# An antibody Fv against a class I SAM-dependent methyltransferase

A proline, the last of three in succession on a surface loop, marked the site studied here. The target was a class I SAM-dependent methyltransferase from Aphanizomenonaceae, and the binder was an antibody Fv. All structures and binding outcomes were computed, and none was measured.

Target sequence: MTNSLTYREYFDIVVVFGVLHHLDDIEAEKLFKLAHTALKPGGRLVAVENCYTDNQSPIARWIISKDRGQNVRDEKGYLNLGYNLFPPPHTSCNIRHDLLRIPYTHIIIESIKPD

Starting Fv: VH: QVQLQQSGPGLVKPSGTLSLTCAVSGASVSDNAYLSWVRQSPGRGLEWIGGISAFEITTYSPSLKSRVTMSVDQPKNQFSLHLTSVTAADTAVYYCARWQYVDQYWGQGTLVTVSS VL: DIQLTQSPSSLSVSVGDRVTITCRASQAVGKRLAWYQQKPGKAPKLLLYAASNLQSGVPSRFSGSGSGTDFTLTISSLQPEDFATYYCQHRFRGIFFGGGTKVEIK

Backbone model:
């Protein structure tokens, strides 16, 4: 317990790959808080998750619906998780349909810790 | 249903402080949303001034950072802008906005004139 | 800071014309670009986000394209209600607007 210390302002980058869609909103917010604490001012959080989008390939949507994570979200759902700590001027996203050879959709979120 | 209503004086003397308030109805300032101010003048077009989150994380335009502060009044469901040491260059229409990804609501705009 | 340069600054056009407005970023912003419409005396209204995604309630005659530094807003057949000023905006390491493009009736 005493050496479960959270790193504070230690990292230039924190990467979260395929984690948020397994976490409910409370757990995900705790992850954003942990990342925010661990990042240096100006440091970046990068998250990559599967994502539901309007007008995505029906095949891609079906494949993603079979994911065992219970918290696959759309763009708004993922972006809202961190807005209080990583406001929109410091948070952006990019939707990709081409990161796998199969029909699939990802969101890439970049959040920058304010100075 | 969500509405933003601006208030504050439309005339400010040079070197004074410009102060505006935005009252929110139909939504809470405590929600996960970005509460921002944007101004518009003939010479500068649209210019983002800054914003504040419900956790009071502020972000300010670099050009205005030294003169701007923002605050949230959760009991009154309002947020505010203060811009100090104003000059004629600060004459503009000021808008407040509430933004939740692509869901955006804007105030009606307030013309603030800086004049002696 | 990543600056946005819009062109043209103004257009004189007729109802039914195809309108093309461009926006160039001084550094790459990916697809983190939005388009706004503003009519006189009104607040800006979001038209497109993420370069090409149409906001709910916006007519399909509006479309957007581009990535990186070069972006285009297209109105396929201009309607009377489309006379307005159009702004691009990016939200990458700050919030910045382009200088605007005024679309006027000829």
């Amino acid at each position: 317990m005493t050496n479960s210390l959270t790193y504070r302002e230690y990292f230039d980058i924190v990467v979260v790959f395929g984690v948020l869609h397994h976490l409910d909103d409370i757990e995900a917010e705790k992850l954003f808080k942990l990342a925010h604490t661990a990042l240096k001012p100006g440091g970046r959080l990068v998250a990559v998750e599967n994502c539901y989008t309007d007008n995505q390939s029906p095949i891609a949507r079906w494949i993603i619906s079979k994911d065992r994570g219970q918290n696959v979200r759309d763009e708004k759902g993922y972006l809202n998780l961190g807005y209080n700590l990583f406001p929109p001027p410091h948070t952006s996203c990019n939707i990709r349909h081409d990161l796998l050879r199969i029909p699939y959709t990802h969101i890439i979120i970049e959040s920058i810790k304010p100075d | 249903q969500v509405q933003l209503q601006q208030s504050g004086p439309g005339l400010v003397k040079p070197s004074g402080t410009l102060s505006l308030t935005c009252a929110v109805s139909g939504a809470s300032v405590s929600d996960n949303a970005y509460l921002s101010w944007v101004r518009q003048s003939p010479g500068r077009g649209l210019e983002w001034i800054g914003g504040i989150s419900a956790f009071e994380i502020t972000t300010y335009s670099p050009s205005l950072k030294s003169r701007v502060t923002m605050s949230v009044d959760q009991p009154k469901n309002q947020f505010s802008l203060h811009l100090t040491s104003v000059t004629a260059a600060d004459t503009a229409v000021y808008y407040c906005a509430r933004w939740q990804y692509v869901d955006q609501y804007w105030g009606q705009g307030t013309l603030v004139t800086v004049s002696s | 800071d990543i600056q946005l340069t819009q062109s043209p600054s103004s257009l004189s056009v007729s109802v039914g014309d195809r309108v093309t407005i461009t926006c160039r970023a001084s550094q790459a912003v990916g697809k983190r670009l939005a388009w706004y419409q503003q009519k006189p005396g009104k607040a800006p209204k979001l038209l497109l986000y993420a370069a090409s995604n149409l906001q709910s309630g916006v007519p399909s005659r509006f479309s957007g394209s581009g990535s990186g530094t070069d972006f285009t807003l297209t109105i396929s057949s201009l309607q009377p209600e489309d006379f307005a000023t159009y702004y691009c905006q990016h939200r990458f390491r700050g919030i910045f607007f382009g200088g605007g493009t005024k679309v006027e009736i000829k």

Binder residues carry the prefix H: (heavy chain) or L: (light chain), and target residues carry none. Numbering is sequential along each chain and follows no antibody scheme.

In the starting model, both chains met the Pro87–Pro89 loop. The heavy chain also contacted the helix running from Glu75 to Leu85, while the light chain reached strand residues including Ser92 and Ile112. Each mutant was made from, and compared with, the best design so far, termed the parent.

## H:S53T and H:F55L

In CDR-H2, H:Ser53 packed against Asn84 and hydrogen-bonded to its backbone, while H:Phe55 rested on Asn84 and Leu85. The mutant was predicted to bind better and became the parent. Both new residues preserved these contacts, which therefore left the gain unexplained.

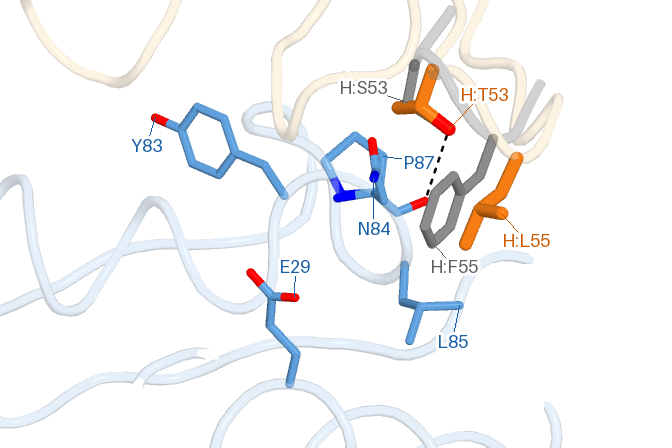
H:S53T and H:F55L near Asn84 and Leu85, with old side chains in gray, new ones in orange and target residues in blue. Only one of the repeated predictions is pictured each time, with dashes for its possible hydrogen bonds; the text goes by what most predictions agree on, which may be fewer bonds.

## H:L55R, H:I57L and H:D103G

H:Leu55 lay against Asn84 and Leu85, H:Ile57 against Pro87 and Pro114, and H:Asp103 formed a salt bridge with Lys76. The mutations appeared to compromise predicted binding. The pose shifted, arginine lost Leu85, leucine lost Pro114, and glycine could not maintain the salt bridge. Any of these losses may have contributed.

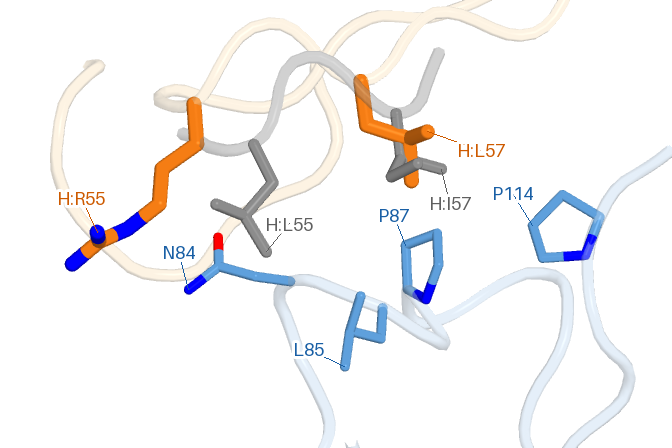
H:L55R and H:I57L with Asn84, Leu85, Pro87 and Pro114.

## H:S30L and H:Y101H

H:Ser30 only grazed Asn84. H:Tyr101, in CDR-H3, lay along Glu75, Lys76 and Leu79, hydrogen-bonding to Glu75 and, through its own backbone, to Tyr83. Modelled binding deteriorated. Leucine made no stable contact, while histidine still packed on the helix but lost Glu75, probably because it was shorter than tyrosine.

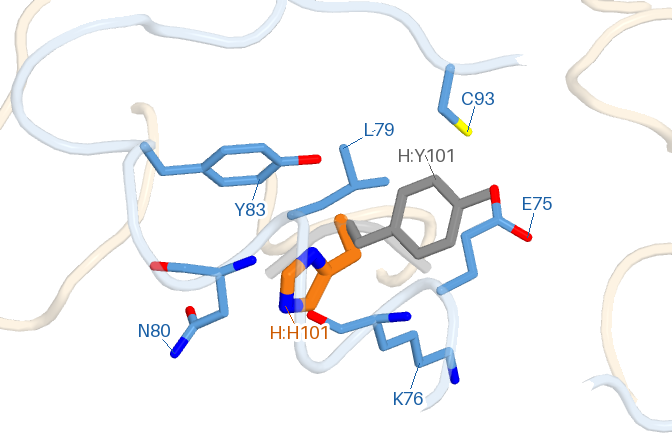
H:Y101H with Glu75, Lys76, Leu79 and Tyr83.

## H:Y101I and L:R91H

H:Tyr101 spanned the helix from Glu75 to Tyr83, whereas L:Arg91, in CDR-L3, brushed Tyr83, Pro88 and Thr91. This mutant showed a loss of predicted affinity. Isoleucine reached only Leu79 and Tyr83. Histidine packed on Pro89 and Ser92, but Pro89 lost its contact with H:Trp48 and its backbone hydrogen bond with L:Gly94. Both helix and loop thus seemed less well held.

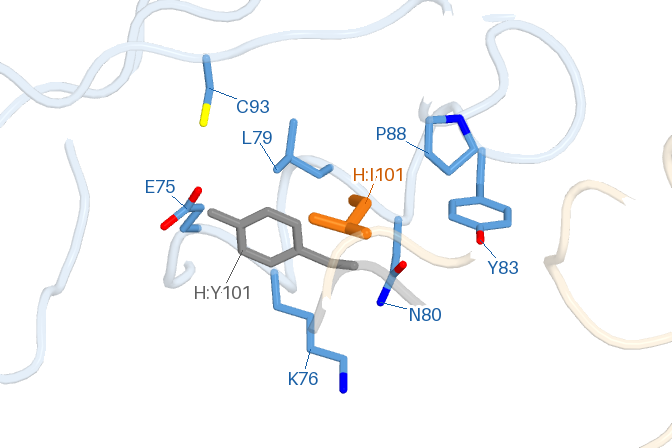
H:Y101I with Glu75, Lys76, Leu79 and Tyr83.

## H:N32G and H:I57T

H:Asn32, in CDR-H1, hydrogen-bonded to Glu29, Asn84 and the backbone of Asn80, while H:Ile57 covered Pro87 and Pro114. Computed binding fell sharply, and no reliable pose emerged. Removing the amide and placing a smaller, polar residue against the prolines were both plausible causes.

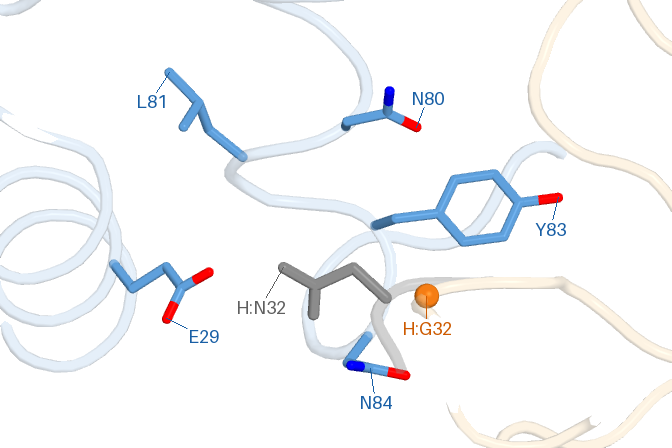
H:N32G with Glu29, Asn80 and Asn84.

## H:Y34E and H:T53S

H:Tyr34 packed across Pro87, Pro88 and Pro89, and H:Thr53 bonded to the Asn84 backbone. Predicted binding was far worse than the parent's, and the Fv could not be placed with confidence. Serine had been compatible with the starting pose, so glutamate was the likelier cause. Proline rings pack well against aromatic faces but offer nothing to compensate a buried charge.

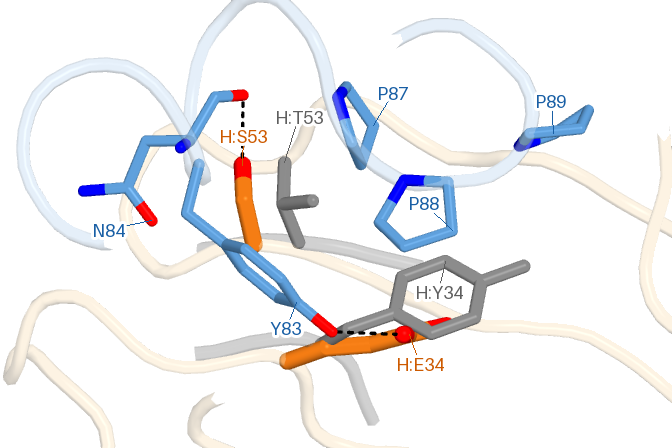
H:Y34E and H:T53S with Asn84 and Pro87–Pro89.

## H:I57P and L:N53I

H:Ile57 sat against Pro87 and Pro114, while L:Asn53, in CDR-L2, had only marginal contact with Asn55 and Glu75. The pair appeared to compromise predicted binding severely, leaving the complex unresolved. Proline restricts the backbone and may have distorted CDR-H2, although the light-chain mutation could not be excluded.

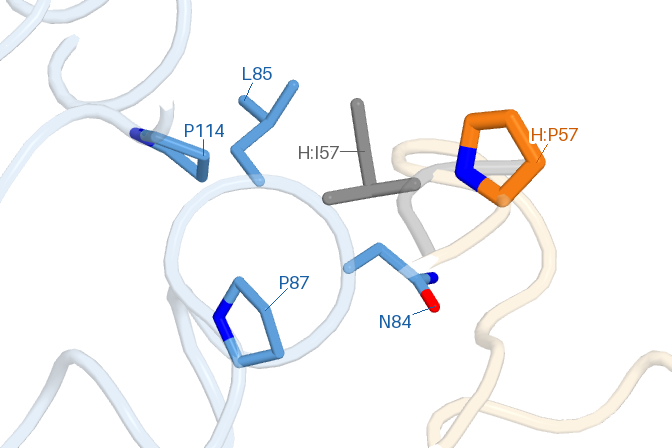
H:I57P with Leu85, Pro87 and Pro114.

## L:R32N and L:F92H

L:Arg32, in CDR-L1, packed on Ser92 and hydrogen-bonded to it, whereas L:Phe92 had no persistent contact. Modelled binding improved, and both mutations were carried forward. Asparagine retained the packing, and histidine lightly touched Pro89 and Ile112. Nearby, L:Arg91 gained packing and a backbone-directed hydrogen bond at Pro88, and L:Arg93 met His90. The smaller residues may have let CDR-L3 settle against the loop.

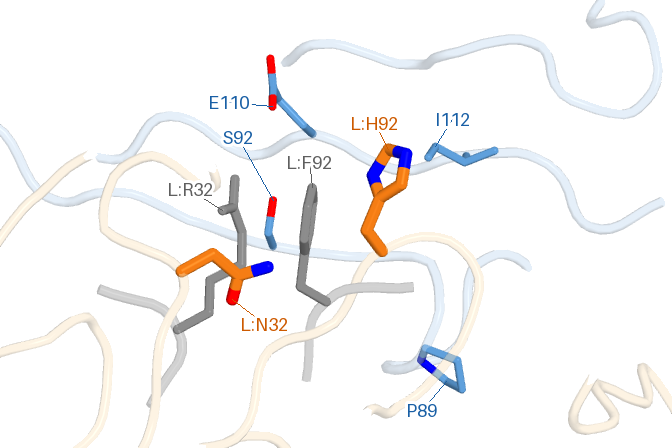
L:R32N and L:F92H with Pro89, Ser92, Glu110 and Ile112.

## H:D31S and L:R91Y

H:Asp31 skimmed Asn84, while L:Arg91 packed on Pro88 and hydrogen-bonded to the backbone of Pro88 and Thr91. Predicted affinity dropped. Serine remained just as peripheral, but tyrosine made only slight contact with Thr91, and L:Arg93 left His90. The missing backbone bonds offered the simplest explanation.

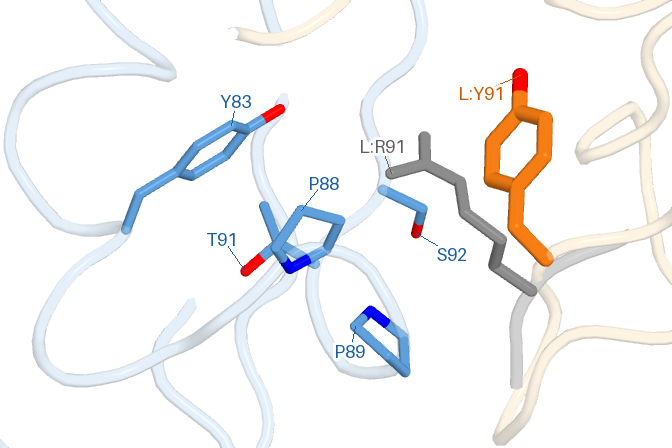
L:R91Y with Pro88, Pro89 and Thr91.

## H:T53I and L:N32D

H:Thr53 bonded to the Asn84 backbone, and L:Asn32 packed on Ser92. The computed change in binding was a large decrease, with no dependable pose. Isoleucine replaced the hydroxyl with nonpolar bulk, and aspartate introduced a negative charge in the vicinity of Glu110. Either could have been responsible.

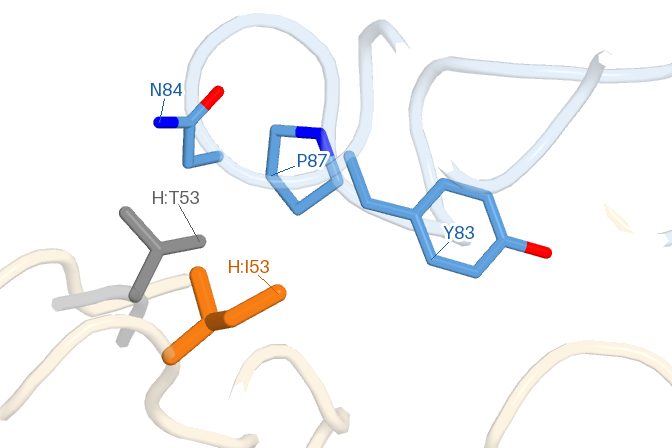
H:T53I with Tyr83, Asn84 and Pro87.

## H:T53E and L:N53S

H:Thr53 fitted against Asn84 and its backbone, whereas L:Asn53 scarcely reached Glu75. The mutant was predicted to bind far worse than the parent, and its placement was uncertain. Glutamate was the more probable cause, being long, charged and normally unable to donate a hydrogen bond as a hydroxyl can.

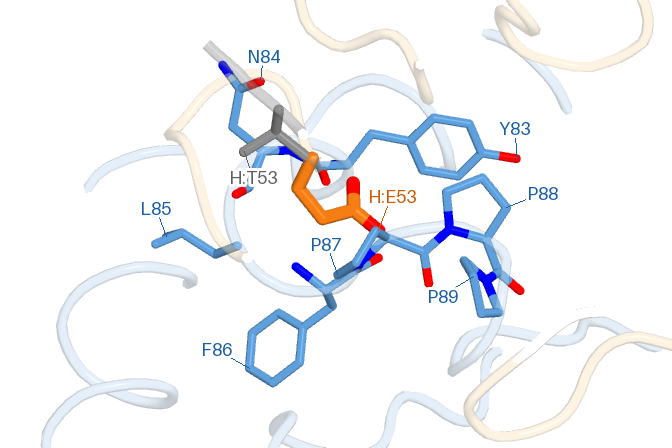
H:T53E laid onto the parent's pose, with Tyr83, Asn84 and Pro87.

## H:Y101E and L:G94L

H:Tyr101 retained its helix contacts and now also touched Cys93, while L:Gly94 shared a backbone hydrogen bond with Pro89. These mutations appeared to weaken predicted binding greatly. Glutamate merely brushed Tyr83, and leucine did the same at Pro89. H:Trp48, L:Asn32 and L:Arg91 also lost contacts. Repulsion from Glu75 and crowding where glycine had approached the loop may both have mattered.

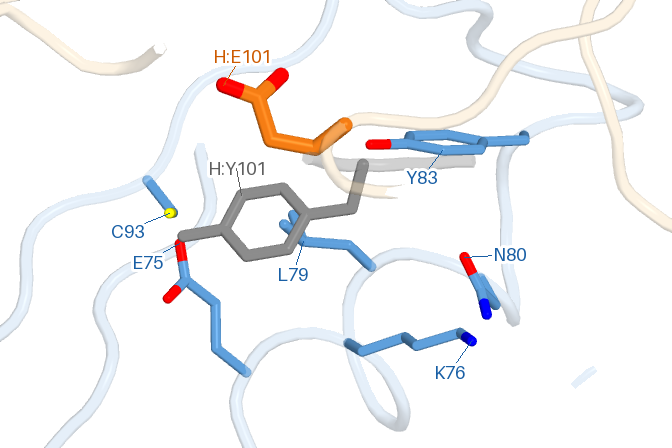
H:Y101E with Glu75, Lys76, Leu79, Tyr83 and Cys93.

## L:R91N and L:I95F

L:Arg91 bonded to the backbone of Pro88 and Thr91, and L:Ile95 rested on Pro89. Modelled binding improved, making this mutant the parent. Asparagine preserved the backbone bonds, unlike the earlier tyrosine, so a positive charge seemed unnecessary. Phenylalanine presented an aromatic ring to Pro89, a generally favorable pairing. H:Thr53 gained Pro87, H:Thr59 gained Pro89 and L:Asn32 bonded to the Cys93 backbone, although L:Arg93 lost its loop contacts. Neither mutation could be credited alone.

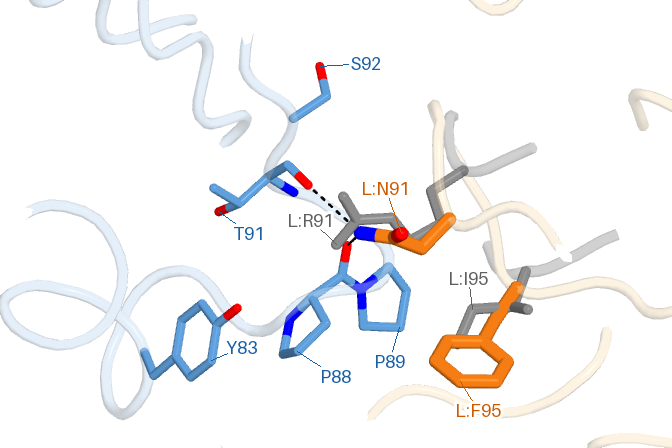
L:R91N and L:I95F with Pro88, Pro89 and Thr91.

## H:T53S and H:L55Y

H:Thr53 now packed on Pro87 as well as Asn84, and H:Leu55 covered Asn84 and Leu85. The mutant lost predicted affinity. Tyrosine matched the contacts of leucine, while serine kept the hydrogen bond but no longer reached Pro87. Neighboring contacts with Asn80 and Asn84 also rearranged. The missing threonine methyl group may have loosened the fit.

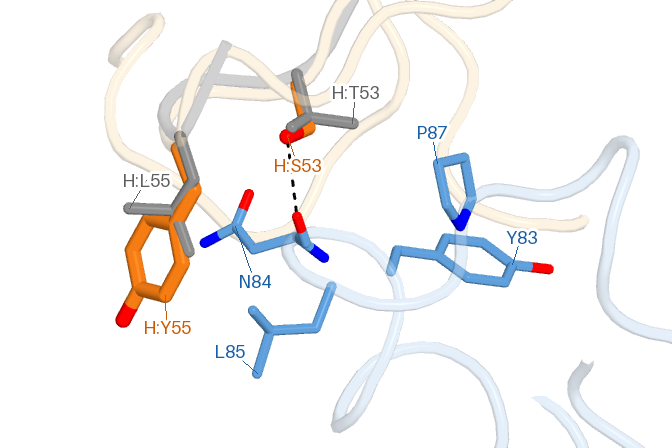
H:T53S and H:L55Y with Asn84, Leu85 and Pro87.

## H:T53S and L:G30Y

H:Thr53 bridged Asn84 and Pro87, whereas L:Gly30, in CDR-L1, made no lasting contact. Computed binding decreased. Serine again lost Pro87, tyrosine only grazed Asn94, and L:Asn91 stopped packing on Pro88. Small gains elsewhere apparently failed to offset the looser hold on the prolines.

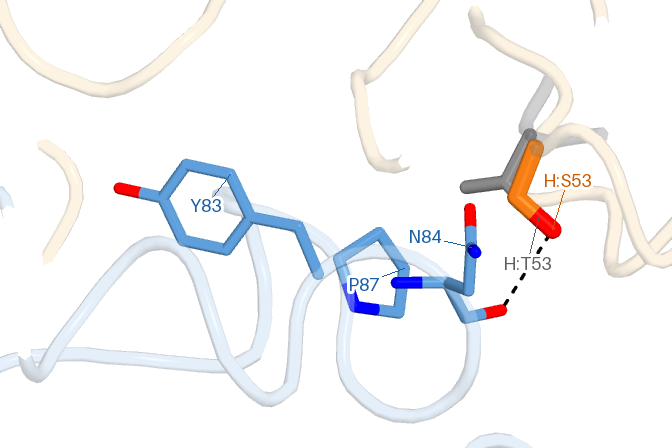
H:T53S with Tyr83, Asn84 and Pro87.

## H:V102P, L:G30Y and L:S52D

None of H:Val102, L:Gly30 and L:Ser52 consistently touched the target. Predicted binding was better than the parent's, and all three mutations were retained. Proline packed on Lys76 and tyrosine on Asn94, while aspartate stayed out of contact. H:Ile57 exchanged Pro87 for Leu85, and H:Thr59 moved from Pro89 to Pro87 and Pro114. The added packing may have helped, but L:G30Y had also featured in the preceding mutant, so its own contribution remained unclear.

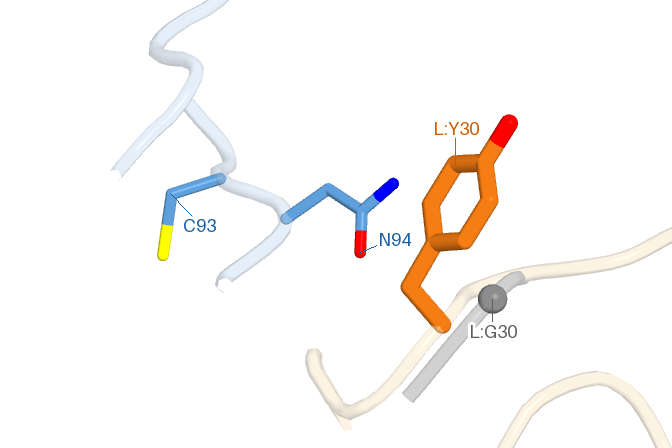
L:G30Y with Cys93 and Asn94.

## H:T53S and H:L55Y in the new parent

As before, H:Thr53 contacted Asn84 and Pro87, and H:Leu55 contacted Asn84 and Leu85. This time the pair appeared neutral for predicted binding, and the parent was kept. Serine still lost Pro87, but H:Ile57 regained it at the expense of Leu85. Tyrosine now also packed on Glu29 and Lys33 and hydrogen-bonded to Glu29. These contacts may have compensated, suggesting that the pair's effect depended on its background.

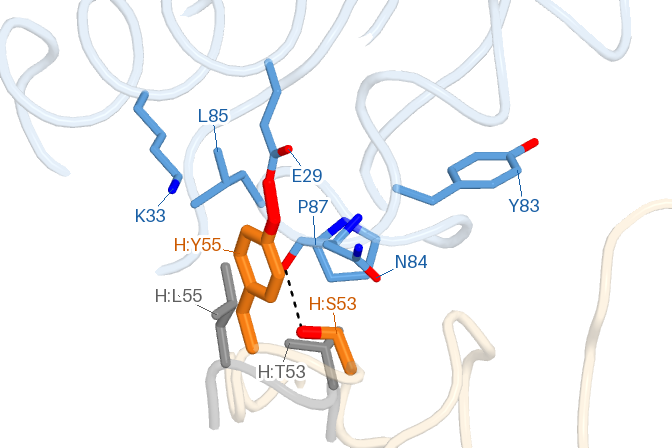
H:T53S and H:L55Y with Glu29, Lys33, Asn84, Leu85 and Pro87.

## The resulting design

The best design carried H:S53T, H:F55L, H:V102P, L:G30Y, L:R32N, L:S52D, L:R91N, L:F92H and L:I95F. It was predicted to bind far better than the starting Fv, with a confidently modelled interface.

Final Fv: VH: QVQLQQSGPGLVKPSGTLSLTCAVSGASVSDNAYLSWVRQSPGRGLEWIGGITALEITTYSPSLKSRVTMSVDQPKNQFSLHLTSVTAADTAVYYCARWQYPDQYWGQGTLVTVSS VL: DIQLTQSPSSLSVSVGDRVTITCRASQAVYKNLAWYQQKPGKAPKLLLYAADNLQSGVPSRFSGSGSGTDFTLTISSLQPEDFATYYCQHNHRGFFFGGGTKVEIK

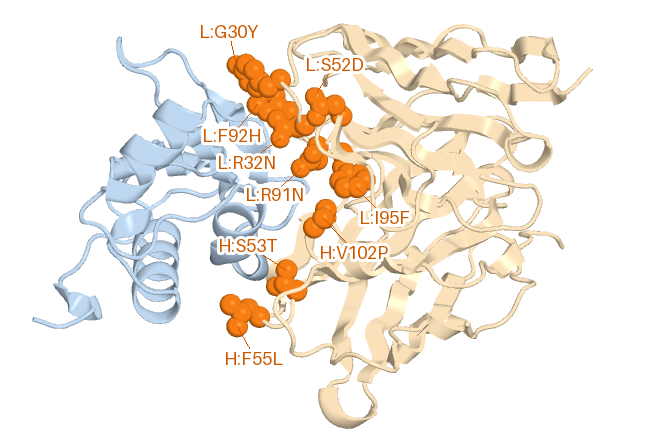
The whole final complex, with the target in pale blue, the binder in pale orange and side chains differing from the start as orange spheres.

## What the predictions favored

Because mutations were always combined, preferences at individual positions remained inferences. At the Pro87–Pro89 loop, the predictions favored aromatic packing from H:Tyr34, H:Trp48 and L:Phe95, together with hydrogen bonds to the target backbone. These came from L:Gly94 and from a suitable donor, asparagine or arginine, at light-chain position 91.

Around Asn84, they favored the amide of H:Asn32 and a small hydroxyl residue at heavy-chain position 53, preferably threonine, which also reached Pro87. Nonpolar H:Leu55 and H:Ile57 covered Leu85 and Pro114. Along the helix, H:Tyr101 combined broad packing with a hydrogen bond to Glu75, which no tested replacement reproduced.

At the margins, the best model placed H:Pro102 on Lys76, L:Tyr30 on Asn94, and L:Asn32 and L:His92 on Ser92. Salt bridges joined H:Lys65 to Asp115 and L:Arg93 to Glu110, although this arginine remained near the like-charged Arg44.

The predictions argued against acidic residues at heavy-chain positions 34, 53 and 101 or light-chain position 32, and against added bulk at H:Thr53 or L:Gly94. Mutants that removed the H:Asn32 amide, replaced H:Ile57, or put a ring at light-chain position 91 were also disfavored.